Student: The target is a DUF1801 domain-containing protein from Anaerolineae.

Target sequence: MSEKTQEVDEYLENLAPERQAALAKLRSLVFEVTPDAVETMKYRMPTYEYGDGVLCAFASQKHYMSLYMDTDIVEKHREELTGLSIGKSCIRFKKMDQLPLDTIKRMLEETAQMRRSAV

Starting minibinder: PPVYTQEQVERFWELVDEIDDEVEREGLGEEYYAEVFLEENGAYLIDPRTGRRYTFADFDRLPQ

Predicted starting complex, target first:
């Protein structure tokens, strides 16, 4: 039973402390919502899969951190994410306290249900 | 499914940084940051200033 990978551990360890803490919190939320999620490093990003697809991915970029999620789920919750730089599938943030974690958790829960119900 | 080299992925993300650097330098605003879309077997980005689309496949080996 492999929940966390060394590759993602190393990715986080190489980040500045505040970014490490922020992305570690997102990692924890993914596993809280979906204990059976498969964690990999895809395209230089921690990526989480469950059922028939991707739950999310996240990255530390030069000017911000990014959380990538399903475009329909992002659009559904857009008004709860105001004040952030939000694309169609990308939520950008610079500090952890900018993220409404209760909203992010619900978005992850809805995505997990979608991946599980796609049969 | 296509297989992409580490260099292609690296150059893709370097372009994201280059677009974002220019946004910061020119004070353009957050809507001009590169927009990245993840796909089942890859990714693409759109440069919002030009509408140009790039994928991992667009990045062959680069000069050293």
């Amino acid at each position: 039973m492999s929940e966390k990978t060394q590759e993602v551990d190393e990715y986080l360890e190489n980040l500045a402390p505040e970014r490490q803490a922020a992305l570690a919190k997102l990692r924890s939320l993914v596993f809280e919502v979906t204990p059976d999620a498969v964690e990999t490093m895809k395209y230089r990003m921690p990526t989480y899969e469950y059922g028939d697809g991707v739950l999310c991915a996240f990255a530390s970029q030069k000017h911000y951190m990014s959380l990538y999620m399903d475009t329909d789920i992002v659009e559904k919750h857009r008004e709860e994410l105001t004040g952030l730089s939000i694309g169609k599938s990308c939520i950008r943030f610079k500090k952890m306290d900018q993220l409404p974690l209760d909203t992010i958790k619900r978005m992850l829960e809805e995505t997990a249900q979608m991946r599980r119900s796609a049969v | 499914p296509p297989v992409y080299t580490q260099e292609q992925v690296e150059r893709f993300w370097e372009l994201v940084d280059e677009i974002d650097d220019e946004v910061e330098r020119e004070g353009l605003g957050e809507e001009y940051y590169a927009e990245v879309f993840l796909e089942e077997n890859g990714a693409y980005l759109i440069d919002p200033r030009t509408g140009r689309r790039y994928t991992f496949a667009d990045f062959d080996r680069l000069p050293q």

All structures and outcomes here are computed predictions, with no experiment behind them.

How does the binder substitution L38V alter the interaction with the target?

Tutor: The predicted interaction is about the same. Like leucine, the smaller valine on the first strand meets target M45 and Y68, so this hydrophobic patch seems to accept either. The starting design remains the incumbent, our best so far.

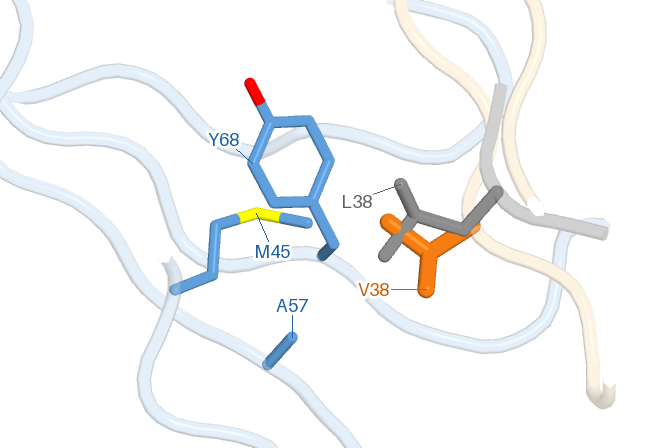
L38V near target M45, A57 and Y68, with the old side chain gray, the new one orange and target residues blue. Each close-up shows one of several predicted models, with close polar atoms joined by dashes; only those that persist from model to model count as bonds in the text.

Student: Does D21Q+E24Q compromise recognition of the target?

Tutor: Yes, predicted recognition suffers. On the binder's first helix, D21 forms a salt bridge with target K62 and a hydrogen bond with H63, whereas Q21 only grazes them. Q24 still touches target H63. Losing the charge pair is a plausible cause, though both acids change together.

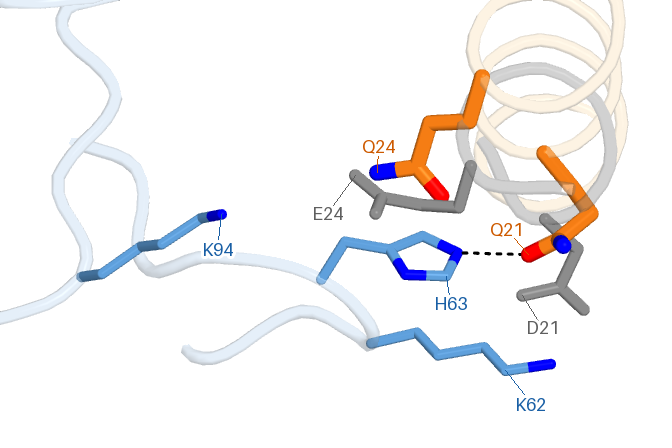
D21Q+E24Q with target K62, H63 and K94.

Student: Does E10I weaken or strengthen the association?

Tutor: Neither, in the prediction, so the incumbent stays. Isoleucine still lies against target R44 but cannot keep glutamate's salt bridge. New backbone hydrogen bonds from binder E39 and E40 to target Y43 and K42 may compensate.

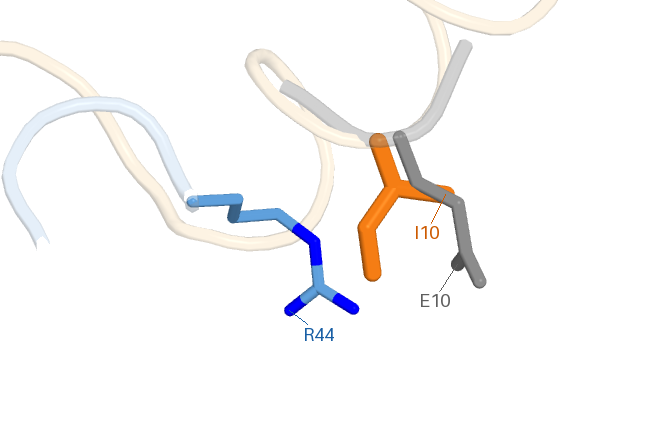
E10I beside target R44.

Student: What happens to binding with E24W+E30V?

Tutor: Predicted binding deteriorates sharply. In the incumbent, E24 touches target H63 and the loop residue E30 touches target S85. Both acids become hydrophobic, but with no reliable pose I cannot say which matters.

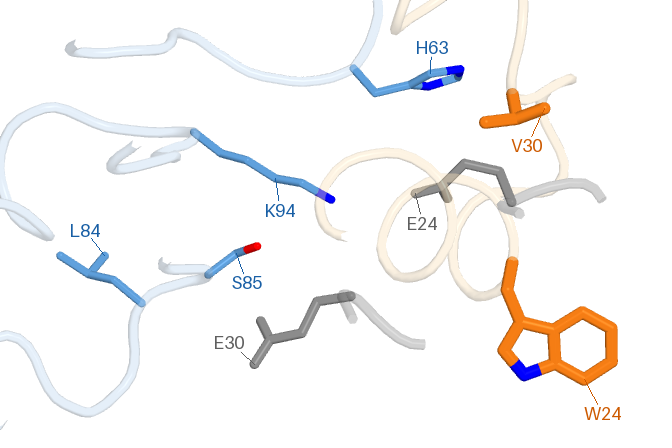
E24W+E30V overlaid on the incumbent's pose, with target H63, L84, S85 and K94.

Student: Does D17Q+E40L compromise binding relative to the incumbent?

Tutor: No, it is a predicted improvement and becomes the incumbent. Q17 keeps the contact with target K62. In the loop after the first strand, E40 hardly reaches target K42, whereas L40 rests against target E49 and G53 and makes backbone hydrogen bonds to K42 and Y43. Removing an acid near target E49 may help, although neither substitution is tested alone. Binder Q6 also gains a hydrogen bond to the target K42 backbone.

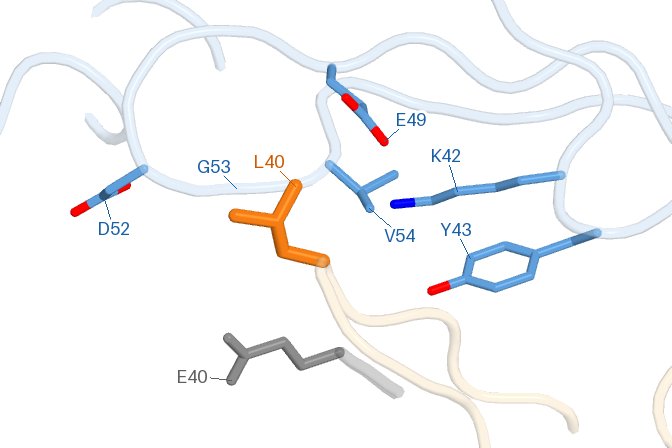
E40L with target K42, Y43, E49, D52, G53 and V54.

Student: How does E10D+L40Q alter the interaction?

Tutor: The modelled interaction is greatly diminished. D10 makes a salt bridge with target R44, but Q40 gives up leucine's contacts with target E49 and G53 and its backbone bond to Y43. That suggests position 40 prefers a hydrophobic side chain, though D10 may share responsibility.

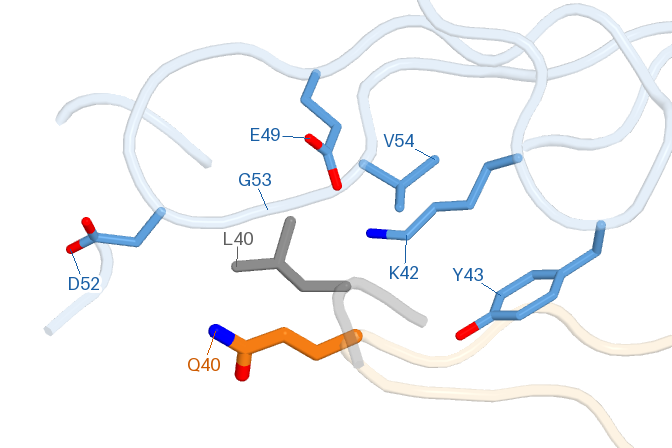
L40Q with target K42, Y43, E49, D52, G53 and V54.

Student: Does E10I compromise recognition in the current incumbent?

Tutor: Yes, this time predicted recognition declines. Either side chain touches target R44, and this incumbent has no salt bridge there to lose. The cost may lie elsewhere: binder Q6 loses its bond to target K42, and binder L38 its contact with target Y43.

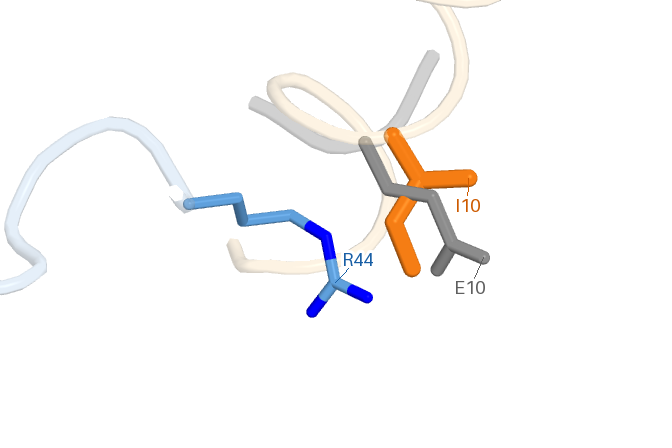
E10I beside target R44.

Student: Does E39M+N41I weaken or strengthen the association?

Tutor: It is predicted to weaken it greatly, leaving no trustworthy pose. E39 ends the first strand with a backbone hydrogen bond to target Y43, which binder N41 only brushes. Two hydrophobic replacements might disturb this turn, but the contacts do not settle it.

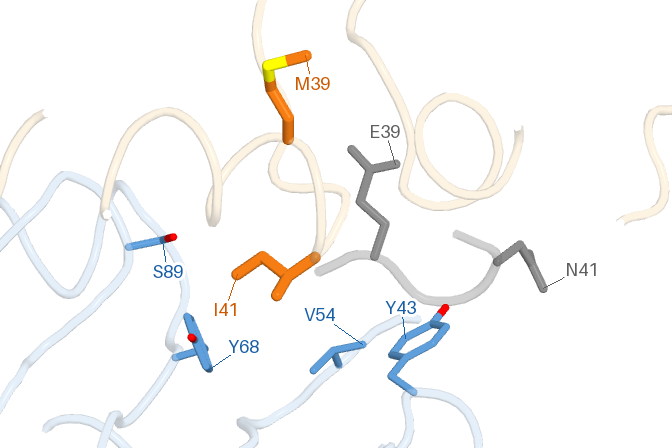
E39M+N41I overlaid on the incumbent's pose, with target Y43, V54, Y68 and S89.

Student: What happens to binding with A34E+N41M?

Tutor: Expected binding falls steeply, and the binder cannot be placed with confidence. A34, just before the first strand, bonds through its backbone to target R92. Glutamate might crowd that close approach, but N41M, near target Y43, could equally be responsible.

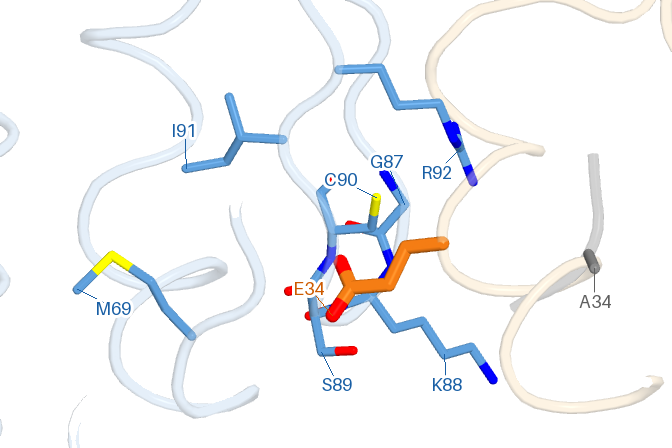
A34E overlaid on the incumbent's pose, with target M69, G87, K88, S89, C90, I91 and R92.

Student: Does Q17W+F37E compromise binding relative to the incumbent?

Tutor: Yes, according to the prediction. W17 trades contact with target K62 for a hydrogen bond to Q61. On the strand, E37 bonds to target T71 but abandons phenylalanine's packing against K88 and S89. The new polar bonds apparently do not repay the lost contacts.

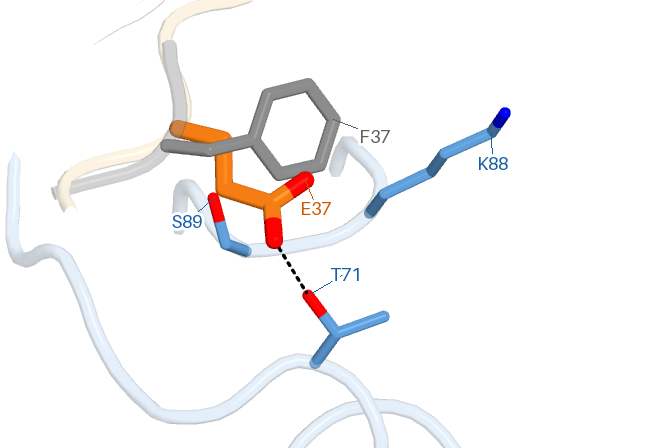
F37E with target T71, K88 and S89.

Student: How does E35D alter the interaction?

Tutor: The computed interaction is diminished. Both acids, at the start of the strand, touch target G87 and bond to the K88 backbone. The shorter one may force a shift, since binder Q6 loses its bond to target K42, but the local contacts offer no explanation.

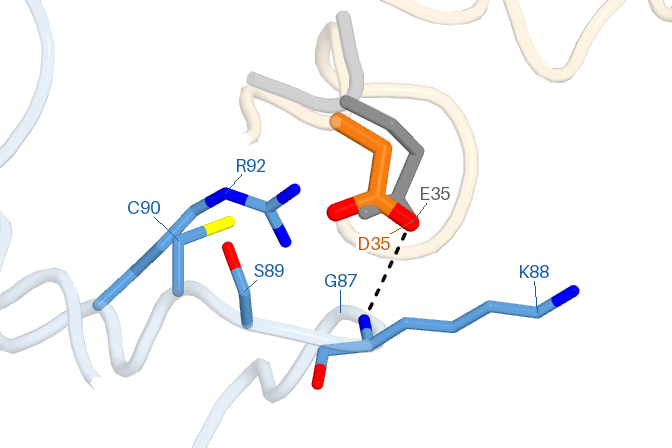
E35D with target G87, K88, S89, C90 and R92.

Student: Does E24L+F56Y compromise recognition?

Tutor: Yes, severely in the prediction, with no dependable pose. E24L removes the acid beside target H63, while F56Y adds a hydroxyl to a loop ring that leans on target Y43. Their effects cannot be separated.

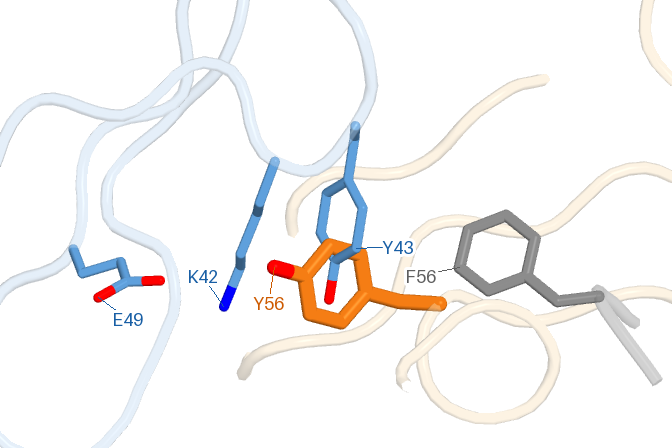
F56Y overlaid on the incumbent's pose, with target K42, Y43 and E49.

Student: Does L38M weaken or strengthen the association?

Tutor: It weakens the predicted association. Methionine keeps leucine's contacts with target Y43 and Y68 and adds M45. However, binder W13 loses target Y68, and binder V36 loses its backbone bond to target S89. Perhaps the longer chain displaces its neighbours.

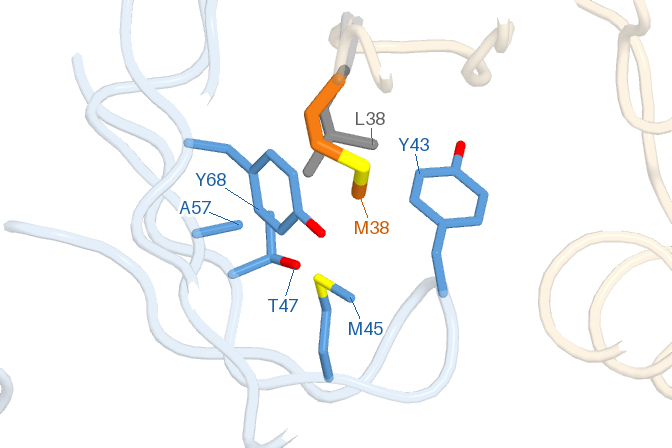
L38M with target Y43, M45, T47, A57 and Y68.

Student: What happens to binding with E24A?

Tutor: Binding is predicted to deteriorate. Alanine still touches target H63, so the contacts explain little. Glutamate's charge or reach may matter there, which would fit the setbacks in the paired variants that replace it.

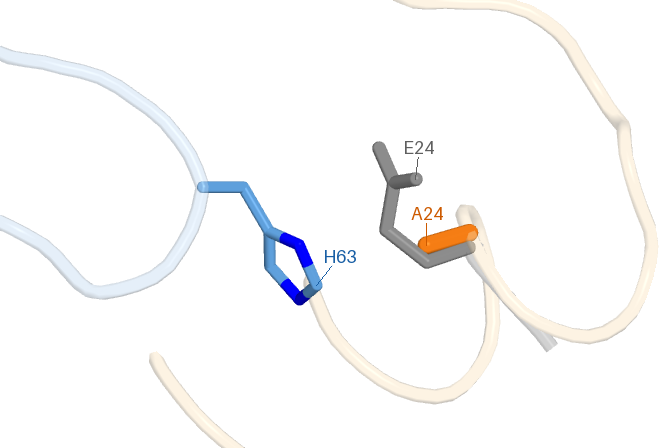
E24A beside target H63.

Student: Does W13F+G42L compromise binding relative to the incumbent?

Tutor: Yes, predicted binding is far poorer and the pose is uncertain. W13, on the first helix, lies against target M45 and Y68 and hydrogen-bonds to the Y43 backbone, which phenylalanine's ring cannot do. Binder G42, on the second strand, bonds through its backbone to target Y43 and may lack room for leucine. Either could be costly.

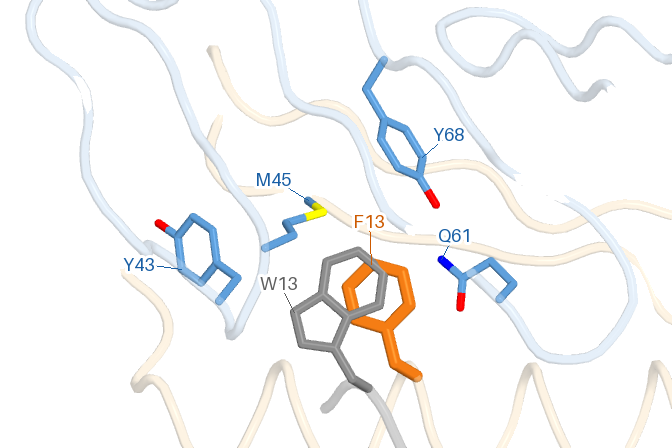
W13F with target Y43, M45, Q61 and Y68.

Student: How does E24G+E35Q alter the interaction?

Tutor: The predicted interaction is drastically diminished, and no clear pose emerges. Glycine removes the side chain facing target H63 and may loosen the helix. Glutamine neutralizes the acid beside target G87 and K88, in a positively charged neighbourhood. Both may contribute.

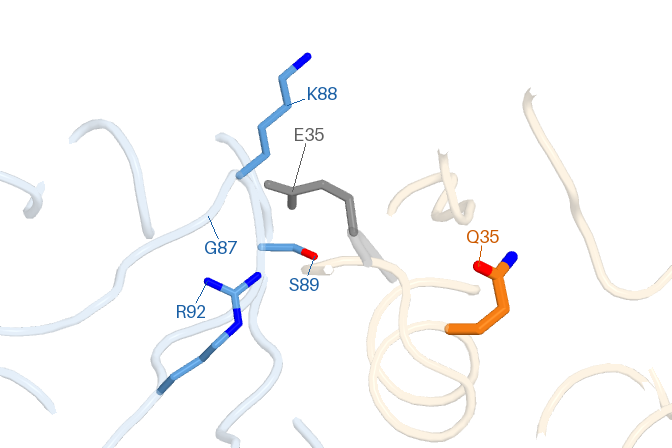
E35Q overlaid on the incumbent's pose, with target G87, K88, S89 and R92.

Student: Does D20S+E39Y compromise recognition?

Tutor: Yes, modelled recognition is much worse, without a convincing pose. D20, on the first helix, touches and hydrogen-bonds to target Y64, which serine may be too short to reach. Tyrosine adds bulk where E39's backbone meets target Y43. Neither effect is isolated.

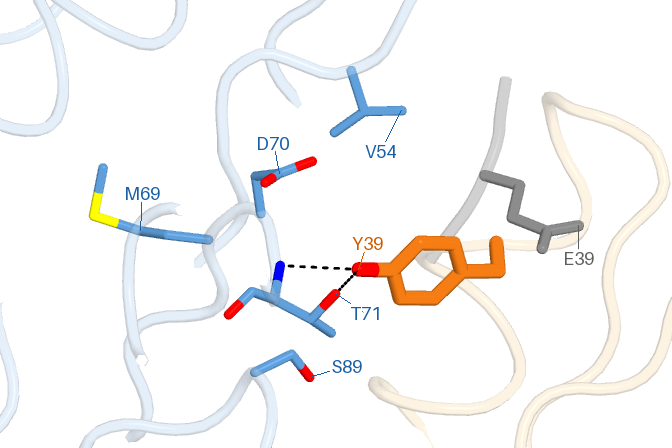
E39Y with target V54, M69, D70, T71 and S89.

Student: Does L38V weaken or strengthen the association in the current incumbent?

Tutor: It strengthens the predicted association and is carried forward. Leucine touches target Y43 and Y68; valine keeps both and adds M45, V54 and A57. Binder E35 also gains a salt bridge with target R92. Compact, branched valine suits a strand and may let it settle closer. It makes no difference in the starting design, so its benefit appears to depend on D17Q+E40L.

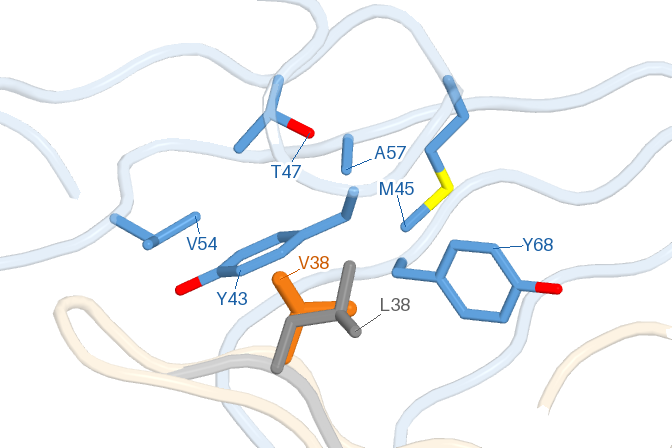
L38V with target Y43, M45, T47, V54, A57 and Y68.

Student: What happens to binding with E35D+D60E?

Tutor: Predicted binding deteriorates. D35 keeps its contacts with target G87 and K88 but loses the salt bridge to R92. Binder position 60, in a loop, has no stable target contact either way. Since E35D also fares worse alone, the shortened acid is the likelier cause.

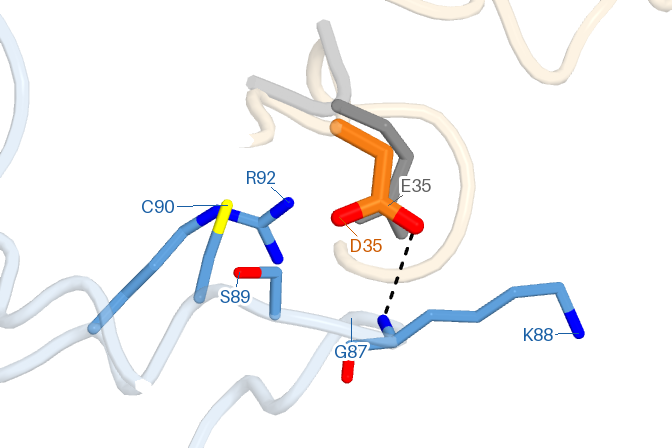
E35D with target G87, K88, S89, C90 and R92.

Student: Which design comes out best, and what does this target want?

Tutor: The best carries D17Q+L38V+E40L, and its predicted binding is far better than the starting design's.

Final sequence: PPVYTQEQVERFWELVQEIDDEVEREGLGEEYYAEVFVELNGAYLIDPRTGRRYTFADFDRLPQ

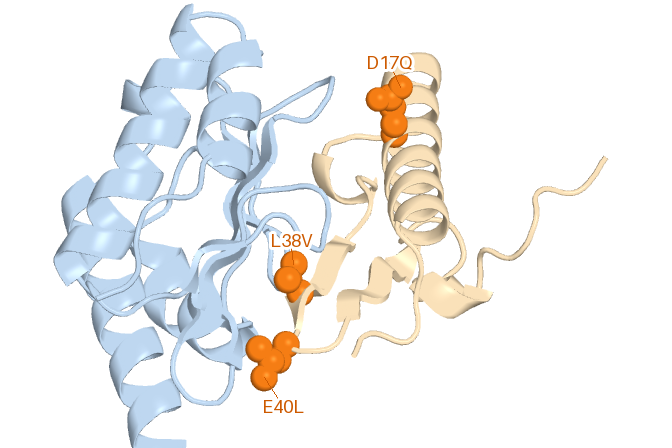
The final complex, with the target pale blue, the binder pale orange and side chains that differ from the start as orange spheres.

The predictions favor a hydrophobic centre, with binder W13 and a compact valine at 38 against target Y43, M45 and Y68. Beside it, they favor leucine at 40 against target E49 and G53, and an aromatic ring at 37 against target K88 and S89. Binder residues 39, 40 and 42 anchor their backbones to target Y43.

Around that centre they favor acids: binder D20, D21 and E24 facing target Y64, K62 and H63, and a full-length glutamate at 35 reaching target R92. They disfavor shortening that glutamate, replacing E24 and putting methionine at 38. Paired variants also caution, less conclusively, against a polar residue at 40 or bulky hydrophobic ones at 39, 41 and 42. Finally, as L38V and E10I show, a substitution's predicted effect can change with the rest of the binder.